Interviewer: What is the target, and where does the binder sit?

Designer: It is a MIP18 family-like domain-containing protein from Hyphomicrobiales. The binder, a nanobody, covers an acidic stretch and a neighbouring hydrophobic patch. Every structure and effect on binding here is a computed judgement, not a measurement.

Interviewer: The target sequence is: MFPMPAHKISRSAILAALRDIEDPELGTDIVELGLIYAVGISEDGAVRIEMTTTTRFCPVSAFIAEAVKVRTDAVDGVSATIVEMVYDPAWSPEMMGRLPRE

The starting nanobody is: QWQLVESGGGLVQAGGSLRLSCTASGFTISDYLMGWYRQTAGNEREWVAFIGSDGSTSYADSVKGRFTISRDNAKNTVYLQMNSLKPEDTAVYYCATFDPVTLRIISWGQGTPVTVSS

How do they meet?

Designer: Numbering runs sequentially along each chain, not by an antibody scheme. In the binder's CDR3 loop, Thr102 and Arg104 engage target Asp20 and Glu22, while Leu103 lies against target Pro24, Phe63 and Ile64. CDR1, CDR2 and the framework also contribute. Each trial edits the best design so far, the parent sequence.

Interviewer: What comes of isoleucine in place of Phe98 and asparagine in place of Arg104?

Designer: Predicted binding is greatly reduced, with no reliable pose. In the parent sequence, Phe98 rests on target Pro24, and Arg104 forms salt bridges with target Asp20 and Glu22. Losing that charge pairing is a plausible cause, though neither edit is isolated.

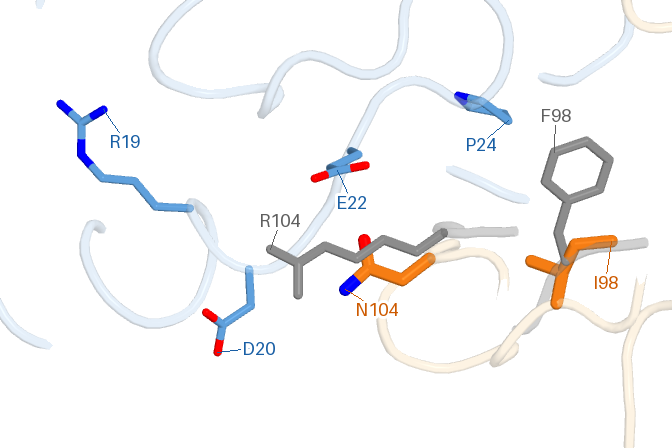
Asparagine replacing Arg104 and isoleucine replacing Phe98, with old side chains gray, new ones orange, and target Arg19, Asp20, Glu22 and Pro24 blue. Dashes in these pictures mark polar contacts in a single prediction; the text goes by what most predictions agree on, which may be fewer bonds.

Interviewer: And alanine in place of Ser58, with serine in place of Val101?

Designer: This is a far better predicted binder and becomes the parent sequence. CDR2 position 58 moves from target Pro59 to Phe63. Where Val101 leaned on target Arg71, serine only grazes that area. The pose shifts: binder Trp47 gains target Pro59 and Val60, binder Phe50 trades target Glu25 for Phe63, and binder Phe98 leaves target Pro24. Smaller side chains may let the binder settle onto the hydrophobic patch.

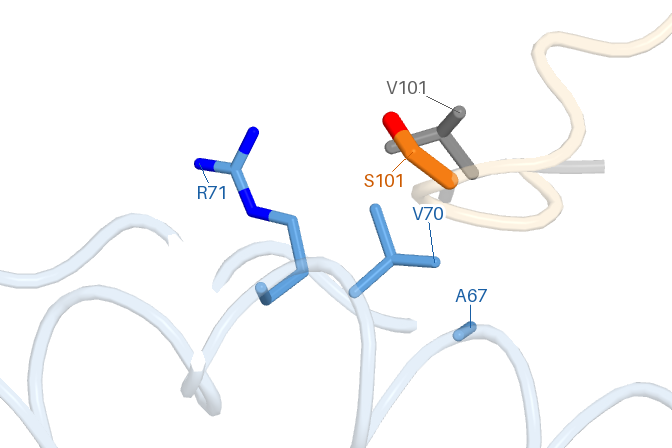
Serine replacing Val101, beside target Ala67, Val70 and Arg71.

Interviewer: What about aspartate in place of Leu33, serine in place of Gly52 and isoleucine in place of Thr102?

Designer: The predicted effect is strongly negative, and the binder cannot be placed with confidence. Leu33, in CDR1, had covered target Phe63, Gly52 had skimmed it, and Thr102 had touched target Asp20. A charge beside that aromatic ring may be costly.

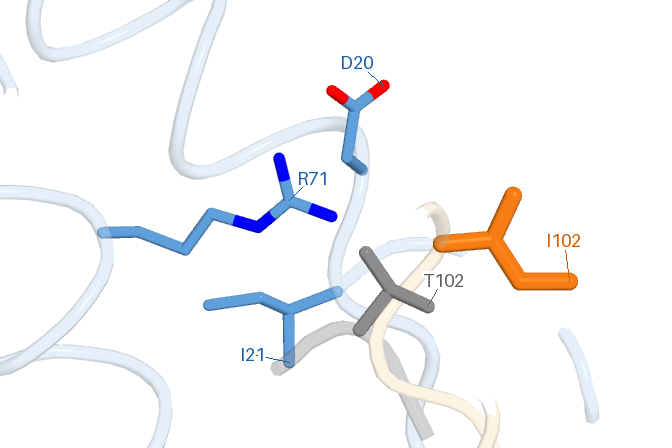
Isoleucine replacing Thr102, with target Asp20, Ile21 and Arg71.

Interviewer: Serine in place of Ala58, valine in place of Ser101 and lysine in place of Ile106?

Designer: Predicted binding is reduced. The two reversions restore their earlier contacts, and binder Trp47 and Phe50 give up their added hydrophobic packing. Position 106 makes no lasting contact either way, so the reversions seem the likelier cause.

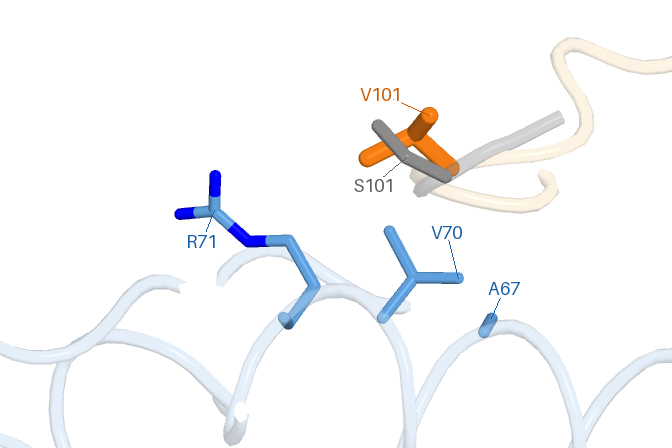
Valine replacing Ser101, beside target Ala67, Val70 and Arg71.

Interviewer: How does tryptophan in place of Gly52 fare, with phenylalanine in place of Ser101?

Designer: It is a much poorer predicted binder, without a dependable pose. Both original residues only brush the target, and there may be no room for large rings.

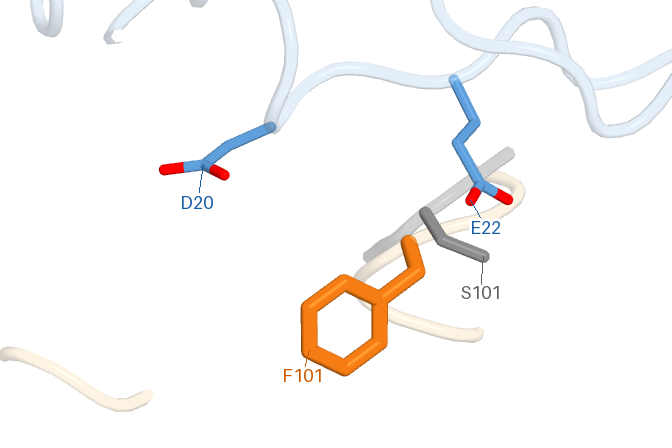
Phenylalanine replacing Ser101, with target Asp20 and Glu22 and the old binder overlaid on the new pose.

Interviewer: And tryptophan in place of Ser101, with glutamate in place of Arg104?

Designer: Predicted binding falls sharply, and no convincing pose emerges. Arg104 had hydrogen-bonded to the backbone of target Arg19 and Asp20 and paired with Glu22. Glutamate would probably repel that acidic stretch, while tryptophan may crowd the target helix that serine grazed.

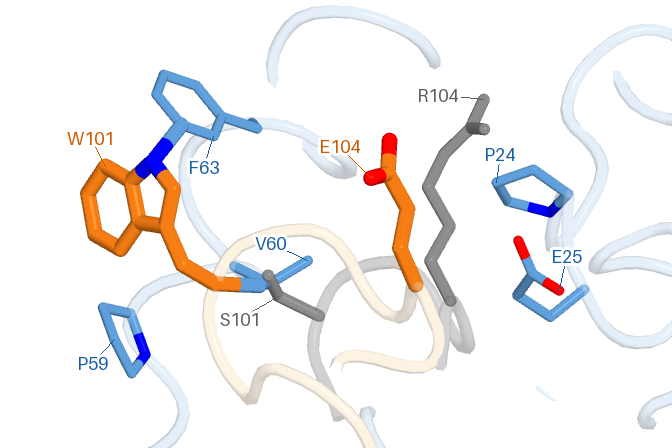
Glutamate replacing Arg104 and tryptophan replacing Ser101, with target Pro24, Glu25 and Phe63 and the old binder overlaid on the new pose.

Interviewer: Tryptophan in place of Phe50, with aspartate in place of both Ser56 and Leu103?

Designer: The predicted effect is large and negative, leaving the pose uncertain. All three original residues reach target Phe63, Ser56 only faintly. Aspartate at 103 is a natural suspect, since it puts a charge where leucine met nonpolar side chains.

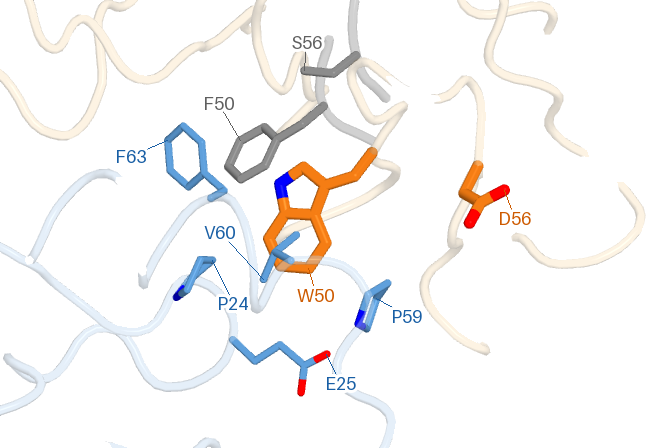
Tryptophan replacing Phe50 and aspartate replacing Ser56, with target Pro24, Val60 and Phe63.

Interviewer: What of valine in place of Leu33 and tryptophan in place of Tyr59?

Designer: Predicted binding is essentially unchanged, so the parent sequence stays. Valine still meets target Phe63, and either ring at binder position 59 hardly reaches target Pro59. Both edits preserve the side chain's character, which may explain the tolerance.

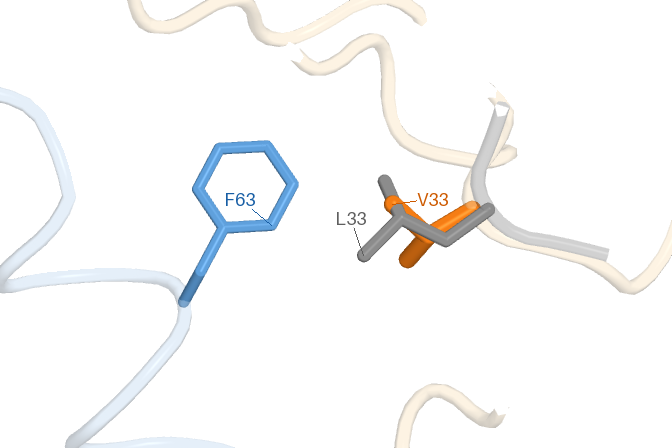
Valine replacing Leu33, beside target Phe63.

Interviewer: Isoleucine in place of Leu33, valine in place of Ser53 and leucine in place of Phe98?

Designer: Predicted binding is improved, and all three edits enter the parent sequence. Isoleucine keeps the contact with target Phe63, while positions 53 and 98 have no stable contact before or after. Binder Leu103 gains target Ile21, and framework Tyr37 loses its hydrogen bond to the backbone of target Pro24. These contacts do not clearly explain the gain.

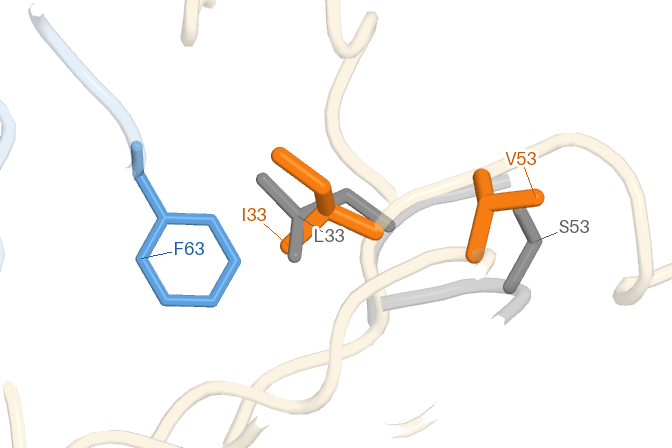
Isoleucine replacing Leu33 and valine replacing Ser53, with target Phe63.

Interviewer: How about alanine in place of Gly52 and tryptophan in place of Ser56?

Designer: That is a poorer predicted binder. Both CDR2 positions go from skimming target Phe63 to pressing against it, and tryptophan also reaches target Ala62. More contact does not help here, for reasons that are unclear.

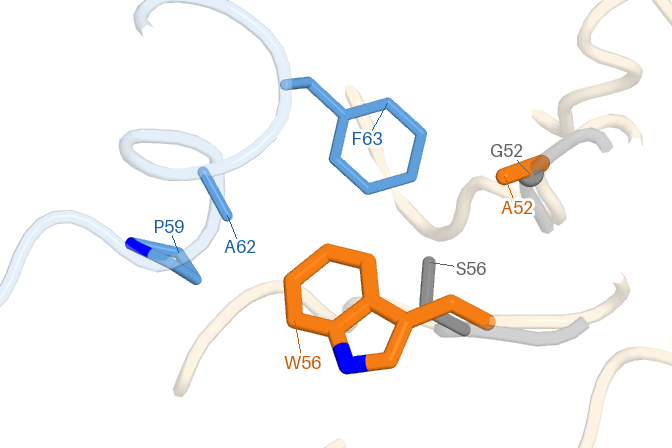
Tryptophan replacing Ser56 and alanine replacing Gly52, with target Pro59, Ala62 and Phe63.

Interviewer: Asparagine in place of Thr102 and tryptophan in place of Leu103?

Designer: Predicted binding is much reduced, with no trustworthy pose. Thr102 had lain along target Asp20 and Glu22, and Leu103 among target Ile21, Pro24, Phe63 and Ile64. Tryptophan may be too bulky for leucine's niche.

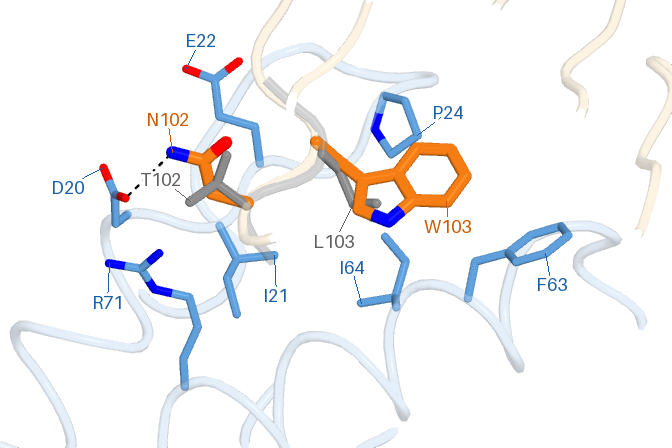
Tryptophan replacing Leu103 and asparagine replacing Thr102, with target Asp20, Ile21, Pro24, Phe63 and Ile64.

Interviewer: What does a trial of tryptophan in place of Phe50 and asparagine in place of Arg104 show?

Designer: The predicted effect is negative. Tryptophan retains phenylalanine's partners, target Pro24, Val60 and Phe63. Asparagine loses arginine's salt bridge and backbone hydrogen bonds, which suggests it accounts for more of the decline.

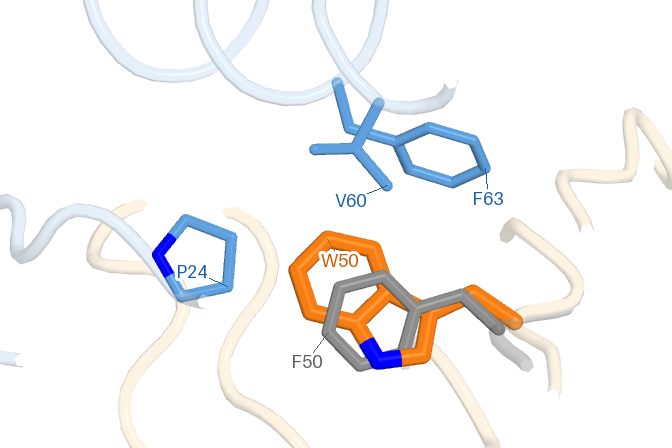
Tryptophan replacing Phe50, beside target Pro24, Val60 and Phe63.

Interviewer: Glutamate in place of Ile33, aspartate in place of Ser101 and leucine in place of Ile106?

Designer: This is a far poorer predicted binder, and its placement is unresolved. Of the original three, only Ile33 sat firmly on the target, at Phe63. An acid there may again be unsuitable, as may extra negative charge near an acidic site.

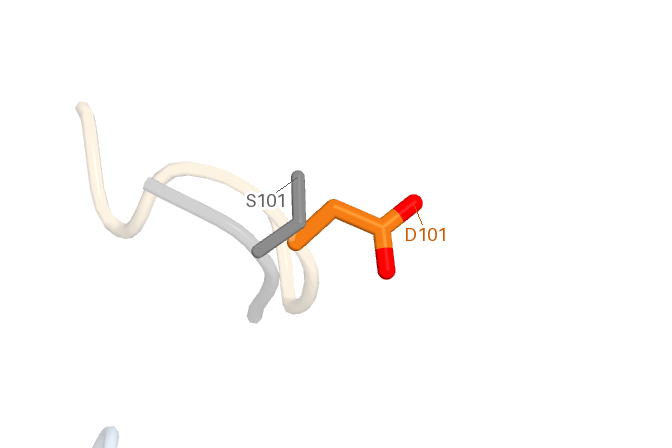
Aspartate replacing Ser101, with the old binder overlaid on the new pose and no target residue near enough to draw.

Interviewer: And asparagine in place of Gly52, with glutamate in place of Ser101?

Designer: Predicted binding drops steeply. Both positions had only faint contacts; now asparagine lies against target Phe63, and glutamate meets target Val70 and forms a salt bridge with Arg71. Those gains do not explain the loss, though both positions may need to stay small.

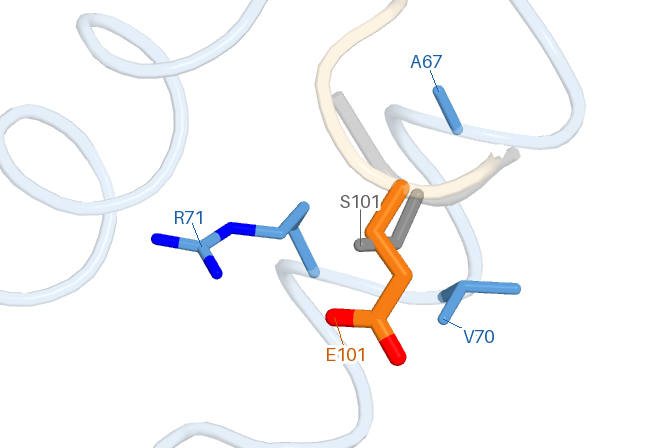
Glutamate replacing Ser101, beside target Ala67, Val70 and Arg71.

Interviewer: Leucine in place of Ile51 and asparagine in place of Thr102?

Designer: The predicted effect is about neutral, and neither edit is kept. Position 51 loses a faint touch on target Phe63. Asparagine preserves the backbone hydrogen bond with target Glu22 and adds a hydrogen bond to Asp20. This tolerance points to tryptophan at 103 as the problem when it accompanied the same asparagine.

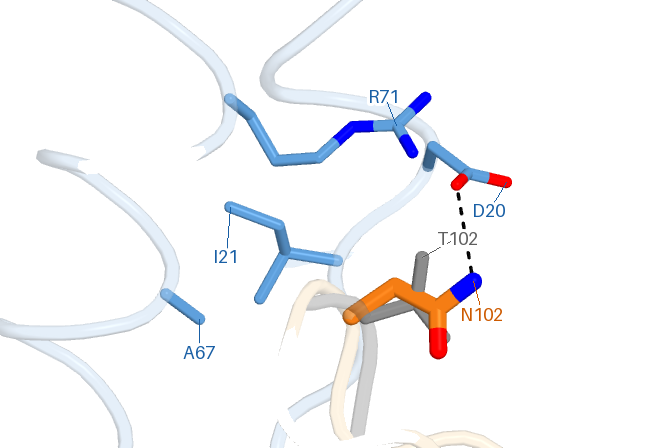
Asparagine replacing Thr102, with target Asp20, Ile21, Ala67 and Arg71.

Interviewer: Glycine in place of Leu103 and asparagine in place of Arg104?

Designer: Predicted binding is severely reduced, and no credible pose remains. The edits remove both a hydrophobic side chain and the charge that paired with target Glu22, probably leaving CDR3 little grip.

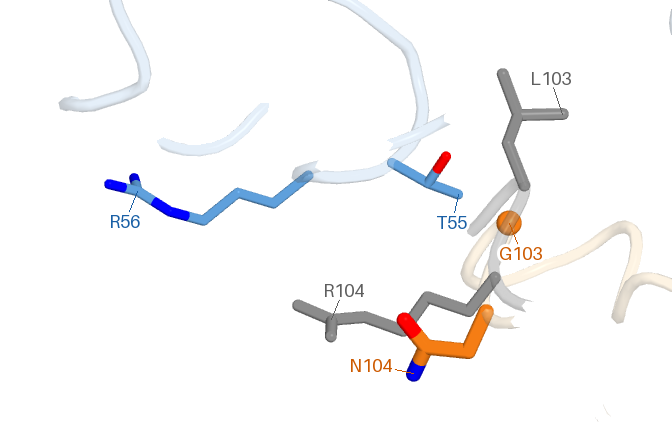
Glycine replacing Leu103 and asparagine replacing Arg104, with target Thr55 and Arg56 and the old binder overlaid on the new pose.

Interviewer: What about valine in place of Ser56 and glutamate in place of Ala58?

Designer: The result is a much poorer predicted binder. Valine, like serine, just brushes target Phe63, while glutamate keeps alanine's contact with that ring and adds target Pro59. Holding a charge against this nonpolar surface may be the cost.

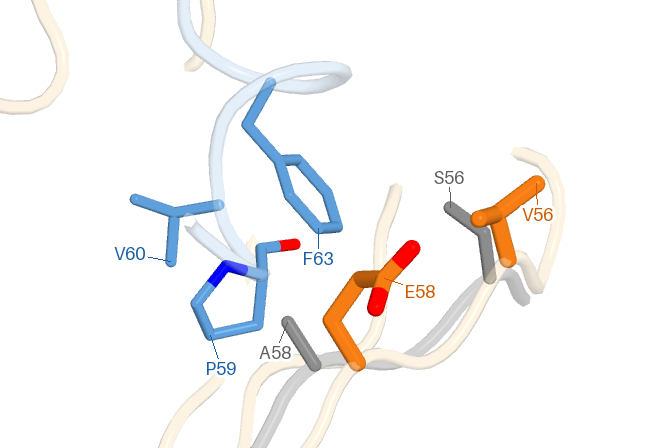
Glutamate replacing Ala58 and valine replacing Ser56, with target Pro59, Val60 and Phe63.

Interviewer: Which design comes out best overall?

Designer: The one carrying Ile33, Val53, Ala58, Leu98 and Ser101. It is a far better predicted binder than the start, with a confidently modelled interface. Its sequence is: QWQLVESGGGLVQAGGSLRLSCTASGFTISDYIMGWYRQTAGNEREWVAFIGVDGSTAYADSVKGRFTISRDNAKNTVYLQMNSLKPEDTAVYYCATLDPSTLRIISWGQGTPVTVSS

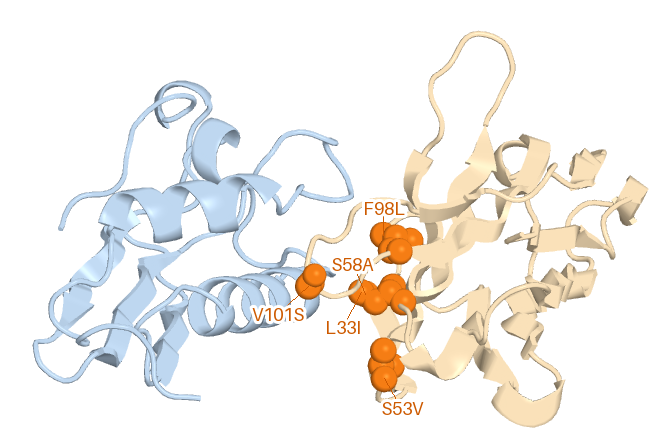
The whole final complex, with the target pale blue, the binder pale orange and side chains that differ from the start as orange spheres.

Interviewer: So what does this target want from a binder?

Designer: The predictions favor nonpolar cover for target Pro24, Val60 and Phe63: an aliphatic residue at binder position 33, aromatic Trp47 and Phe50, and a leucine-sized side chain at 103. At the acidic stretch, they favor binder Arg104 and a backbone hydrogen bond from position 102, where threonine or asparagine serves. Small residues fare best at binder positions 52, 58 and 101. Because edits come in groups, these preferences are inferences. They argue against acids at binder positions 33, 58, 101, 103 and 104, against large rings at 52, 101 and 103, and against assuming that extra contacts help.